# Designing a minibinder against methyltransferase type 11

The target is methyltransferase type 11 from Desulfatibacillum.

Target sequence: MHRDIENNEAGIFNRCFGSRAGRIVEIGCGNGRLTCHLEKHAESVLGLDPCEADLDQARQCVGTAVQLAVGSGEAIPLENGACGAVVFTLSLHHQDSARALKEAARTLNAKERILVIEPKANTLGANLFAVIDDESHRYVIAEAAIQDSGLKVVDYGDVLIHWTFEDYNEMVEYIFGYYGLNPDPERESAMAALTGARKNDIPLIVEDETRFWLLEP

Starting binder: MIILTIPKDLKGTIEIDGNIYEYDKEKLILKVKTKKGYEVSILLNPKQIKELDDGYIEIPLYFL

Folding the sequences together gives this model.
Amino acid sequence: MHRDIENNEAGIFNRCFGSRAGRIVEIGCGNGRLTCHLEKHAESVLGLDPCEADLDQARQCVGTAVQLAVGSGEAIPLENGACGAVVFTLSLHHQDSARALKEAARTLNAKERILVIEPKANTLGANLFAVIDDESHRYVIAEAAIQDSGLKVVDYGDVLIHWTFEDYNEMVEYIFGYYGLNPDPERESAMAALTGARKNDIPLIVEDETRFWLLEP
Amino acid sequence: MIILTIPKDLKGTIEIDGNIYEYDKEKLILKVKTKKGYEVSILLNPKQIKELDDGYIEIPLYFL
């Protein structure tokens, strides 16, 4: 399985950061998938994620300018004005979004920026995951928190990405495995209906999208 | 960035410049309670840890 084999999400970093941004804080760094791309734009990266197991994987693949810590955006372990950017990588909706945005603004140097990258609802990829857990209400809450934050939106866009699976069975196993579940007939039937004629594709390509906001305090 | 110097086999905690450190060398996890009240568990990259000849290690810290 490969999410975003074209690395189109990493292109957001090129668009928003151009040159090196000093110290970047990544909120929700997971296993470091995007962290390795973000490093290229930073003198150092502090990556936060609540899942220690994911951070164990991340530290095996990130560079020496990356430091990883257990945490969330709700309590960033930095002093006021300590960083050149804060980046939420598919993570703002998983926490108290308003509190996390306030913490991000607190830790920024003057005139620096917050980048929020979020999943979009109603893509084929989003609908396949939503068979098990529909998170679209969390996306609405996170977007409302951005609008209500008092931060200025200075850039905004959508990015098309592709999931690449060896076949349909790998896709099903991956999505159930993401939630720690074994496949069951009712959910498999729903995923088959969503996949449609592509069910026999080798490789199976699933369209998805991400959305970003570049915010200024 | 600061450079933290602690024993590689540290038992319990150590206070340096108002910060309290606890090091788990088996997991490579550094727990920090900062003088300003932040508590954080840092998962260390083995490539960042410099062993010294005297039984100490040096660890770069990117937070303040």

All structures and outcomes here are predictions, and none has been checked by experiment.

## 1. L28K and Y62P

Problem: What do L28K, in a binder strand, and Y62P, in a loop, do to the starting design?

Solution: The pair is computed to be favorable and becomes the parent. K28 keeps the backbone hydrogen bond to target R59. P62 gives up tyrosine's hydrogen bonds but still rests against target A65 and Q67, and its backbone bonds to target S44. Binder F63 gains a backbone bond to target R23. Proline may steady this loop, though neither mutation is tested alone.

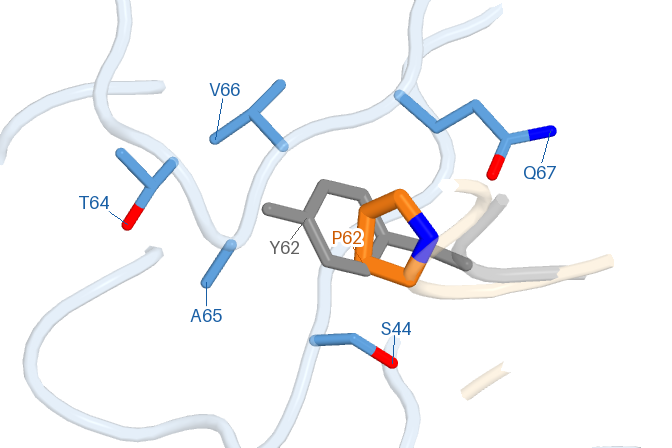
Y62P beside target S44, T64, A65, V66 and Q67, with the old side chain gray, the new one orange and target residues blue. Dashes in these pictures mark polar contacts in a single prediction; a bond that most other predictions lack is treated as absent in the text.

## 2. E39A and L64H

Problem: How does the parent take E39A in a strand and L64H at its C-terminus?

Solution: This candidate is computed to be unfavorable. E39 only grazes target P77, so alanine has little contact to lose. L64 lies against target Q67 and bonds to it through the backbone, whereas H64 merely brushes target E79. Binder I42 and L61 also leave Q67, suggesting a loosened interface there.

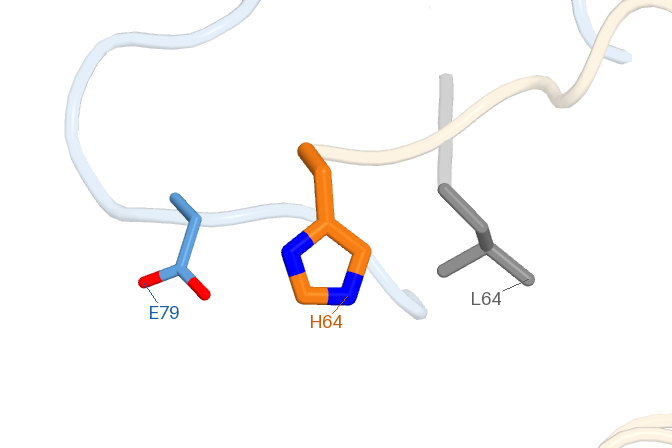
L64H with target E79, the old binder overlaid on the new pose.

## 3. K27S and F63W

Problem: What follows from two loop mutations, K27S and F63W?

Solution: The prediction is essentially unchanged, and the parent stays. S27 preserves the backbone bond to target R59. F63 sits in a partly hydrophobic patch formed by target R23, I24, V25, S44, V45, L46, Q67 and L78. Tryptophan covers the same patch, reaches target C83 and hydrogen-bonds to S44, so a larger aromatic ring seems tolerated.

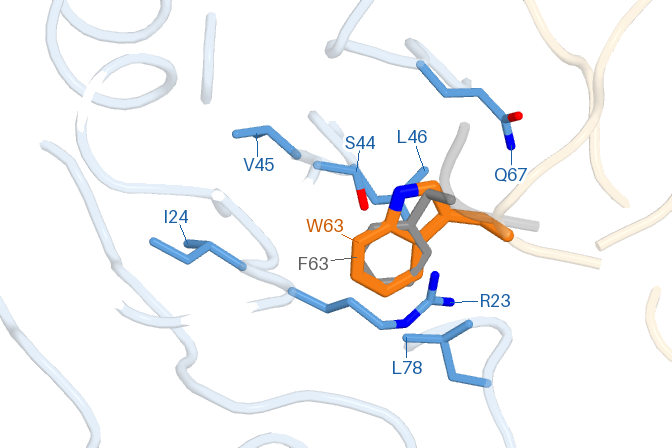
F63W among target R23, I24, S44, V45, L46, Q67 and L78.

## 4. Q48M and F63L

Problem: What if the loops carry Q48M and F63L?

Solution: Together they are computed to be unfavorable. Methionine stays against target T64 but cannot make glutamine's hydrogen bond to that backbone. The smaller leucine keeps only target L46, Q67 and L78 from phenylalanine's patch. Either loss could matter.

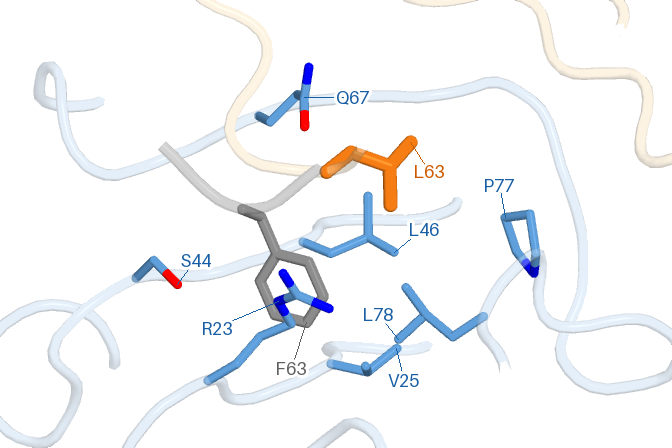
F63L with target R23, V25, S44, L46, Q67, P77 and L78.

## 5. F63R

Problem: How does F63R fare alone?

Solution: Arginine is computed to be unfavorable. It abandons the patch for target E79, and binder Y38 loses touch with target L78 and E79. A charged side chain probably suits neither the nonpolar surface nor the neighboring target R23.

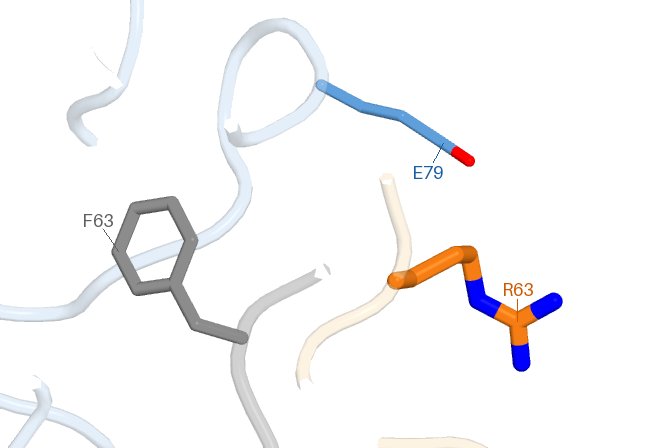
R63 of the F63R candidate with target E79, the old binder overlaid on the new pose.

## 6. S41K

Problem: What does the strand mutation S41K do?

Solution: It is computed to be favorable, and this candidate becomes the parent. Lysine retains serine's backbone pairing with target V70, lies against that valine and adds a salt bridge to target E52. Its length and positive charge likely explain the gain.

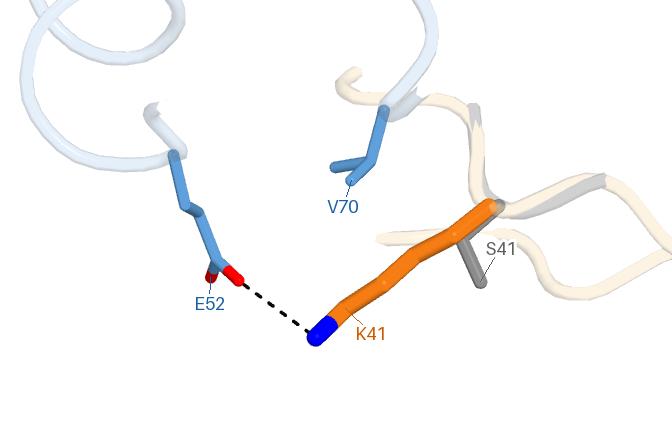
S41K beside target E52 and V70.

## 7. K36Y and L43I

Problem: What comes of K36Y in a loop and L43I in a strand?

Solution: The computed effect is neutral, so neither is kept. Tyrosine trades lysine's salt bridge with target E79 for simple contact. Isoleucine preserves the backbone pairing with target L68 and still meets target helix residues E52, L55 and R59, exchanging D56 for V70. Either aliphatic shape appears to fit.

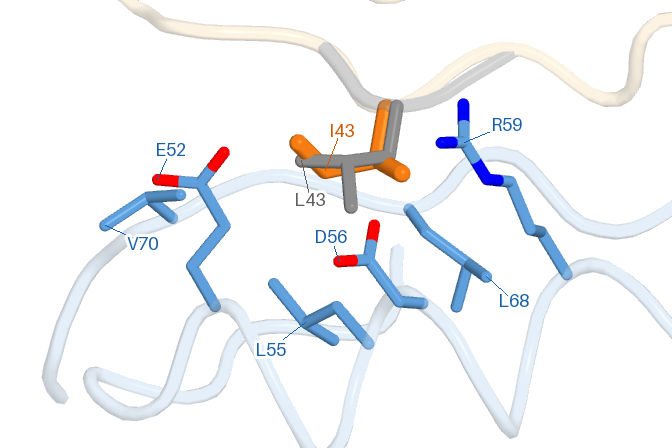
L43I among target E52, L55, D56, R59, L68 and V70.

## 8. E39A and F63M

Problem: How does E39A behave alongside F63M?

Solution: The combination is computed to be strongly unfavorable. Alanine again loses just a glancing contact with target P77. Methionine leaves phenylalanine's patch, only skimming target R23, P77, L78 and E79, while binder Y38 detaches from L78 and E79. A flexible chain may be a poor substitute for a flat ring.

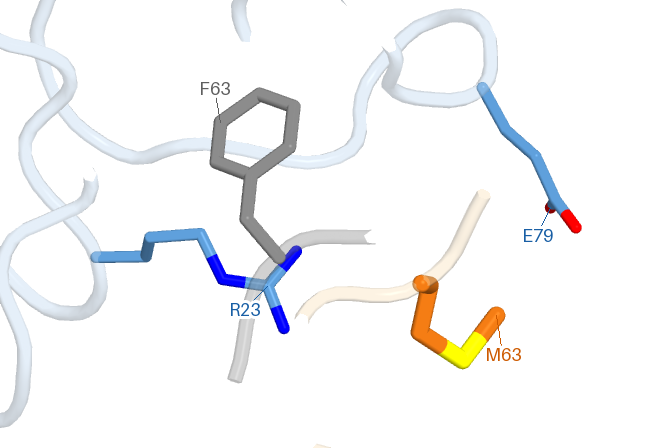
F63M with target R23 and E79, the old binder overlaid on the new pose.

## 9. L44D and F63M

Problem: And if F63M is paired with the loop mutation L44D?

Solution: This too is computed to be strongly unfavorable. D44 keeps leucine's backbone bond to target R59, but M63 again slips from the patch and binder Y38 loses the same contacts. The repetition points toward F63M, without clearing its partners.

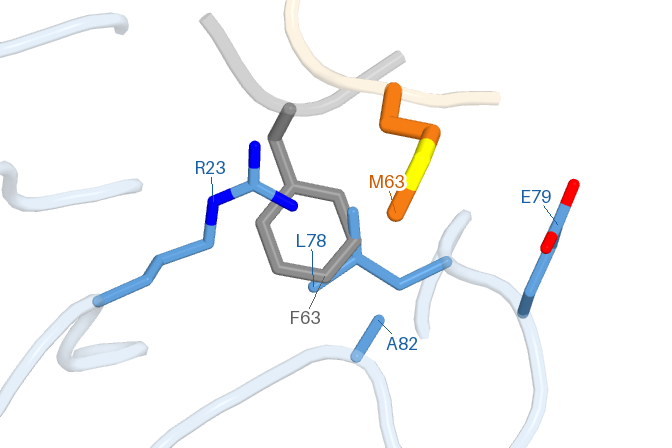
F63M with target R23, L78, E79 and A82, the old binder overlaid on the new pose.

## 10. V40M and K47R

Problem: What happens with V40M in a strand and K47R in a loop?

Solution: The result is computed to be favorable, and both mutations pass into the new parent. Methionine, like valine, rests on target P77. K47 has no stable contact, whereas arginine hydrogen-bonds to the backbone of target Q60 and V62. Binder Q48 gains a bond to the backbone of target T64, while binder L64 lets go of target Q67. The credit cannot be divided from this comparison.

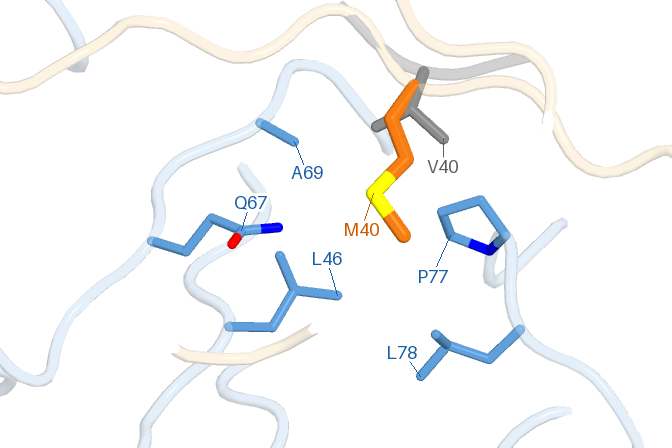
V40M near target L46, Q67, A69, P77 and L78.

## 11. L44D

Problem: What does L44D do by itself?

Solution: Aspartate is computed to be unfavorable. The backbone bond to target R59 survives, so the local contact does not explain the result. Farther away, binder P62 loses target S44, A65 and Q67. Perhaps leucine supports the binder's own structure in a way that a charged residue cannot.

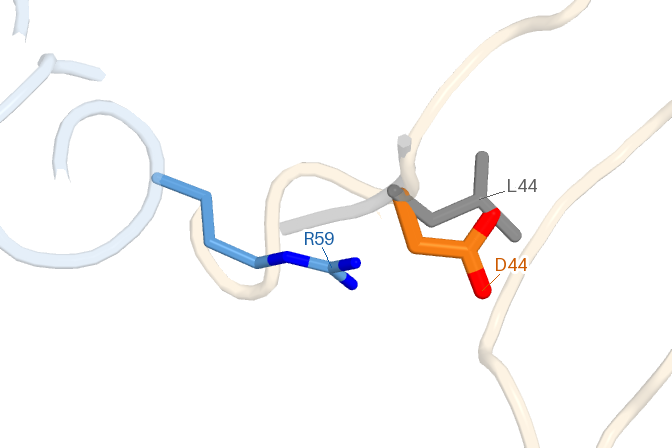
L44D beside target R59.

## 12. E39K and R47K

Problem: How do E39K and R47K compare with the parent?

Solution: They are computed to be about level with it and are not carried forward. K39 grazes target P77 just as glutamate does. K47 loses arginine's bonds to target Q60 and V62, and the salt bridge from binder K36 to target E79 disappears, with little net cost.

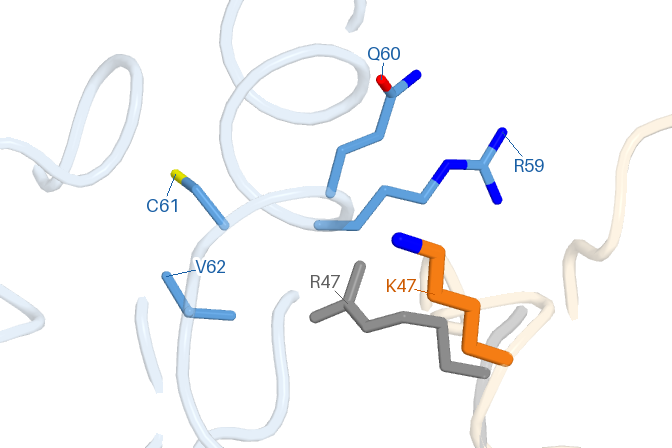
R47K near target R59, Q60, C61 and V62.

## 13. R47N

Problem: What is the effect of R47N alone?

Solution: No real change is computed, and the parent remains. Asparagine makes no lasting target contact, though binder N45 gains a bond to the backbone of target R59. Arginine's bonds thus seem dispensable, hinting that V40M contributes to the gain in candidate 10.

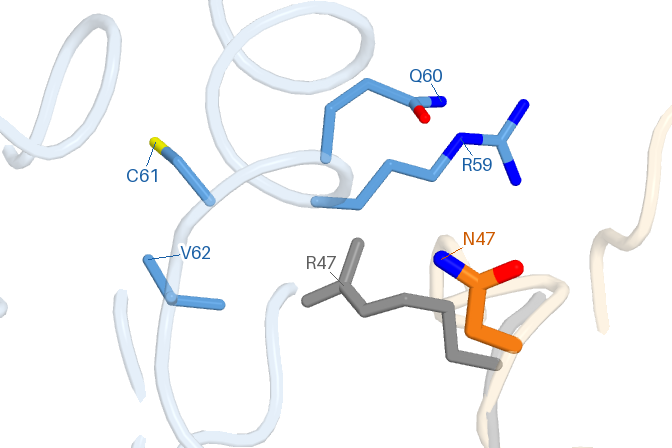
R47N near target R59, Q60, C61 and V62.

## 14. I29P and L64D

Problem: What results from I29P in a strand and L64D at the C-terminus?

Solution: This pair is computed to be strongly unfavorable. D64 replaces a faint contact with target Q67 by a salt bridge to target R23. P29, like isoleucine, only brushes target E52, but neighboring binder K27 and K28 lose their backbone bonds to target R59. Proline lacks a backbone NH and may distort the strand, although aspartate could share the blame.

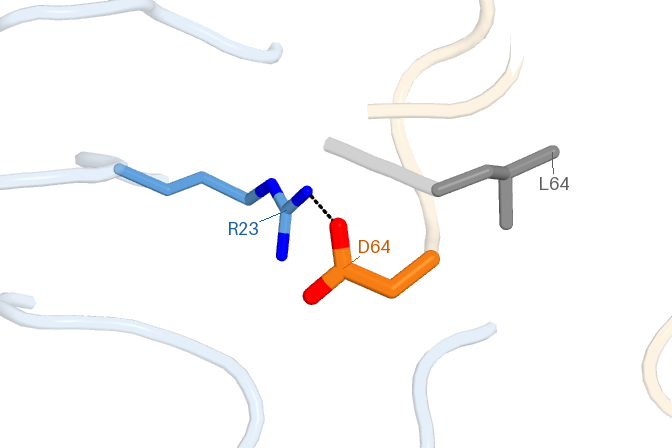
L64D with target R23, the old binder overlaid on the new pose.

## 15. K36H and N45M

Problem: How does the parent respond to the loop mutations K36H and N45M?

Solution: The computed outcome is a tie, so the parent stands. Histidine touches target E79 without lysine's salt bridge. Methionine settles against target R59, V62 and G63, which asparagine only skims. The gain and loss may cancel, or both may be small.

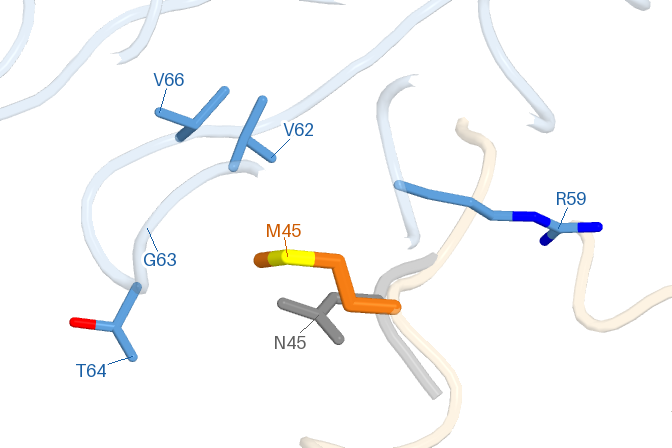
N45M beside target R59, V62, G63, T64 and V66.

## What the target wants

The best design is candidate 10, carrying L28K, V40M, S41K, K47R and Y62P. Its predicted interface is confident and far better than that of the starting design.

Final binder: MIILTIPKDLKGTIEIDGNIYEYDKEKKILKVKTKKGYEMKILLNPRQIKELDDGYIEIPLPFL

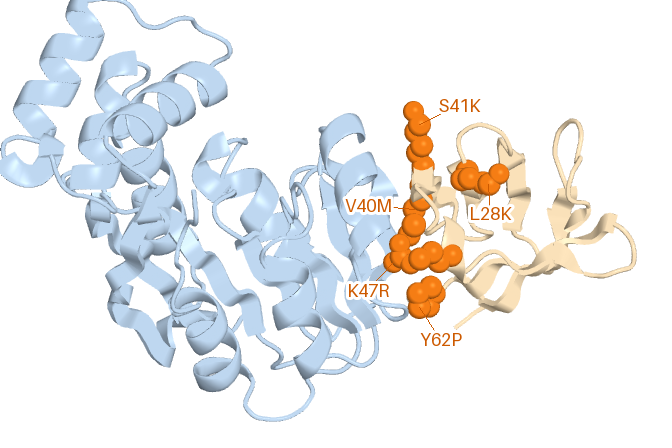
The final complex, with the target pale blue, the binder pale orange and side chains that differ from the start as orange spheres.

The predictions favor a binder strand that pairs through positions 41 and 43 with target V70 and L68. They favor lysine at 41 to reach target E52, leucine or isoleucine at 43 against the target helix, and phenylalanine or tryptophan at 63 over the patch around target V25, L46 and L78.

Supporting these, the backbones of binder 27, 28 and 44 hold target R59, binder Y38 and M40 cover target P77, binder Q48 bonds to target T64, and binder P62 lies against target A65 and Q67. Binder positions 36, 45 and 47 appear more forgiving.

The predictions argue against arginine at 63 and aspartate at 44. From paired mutations, they also caution against methionine or leucine at 63, proline at 29, and histidine or aspartate at 64.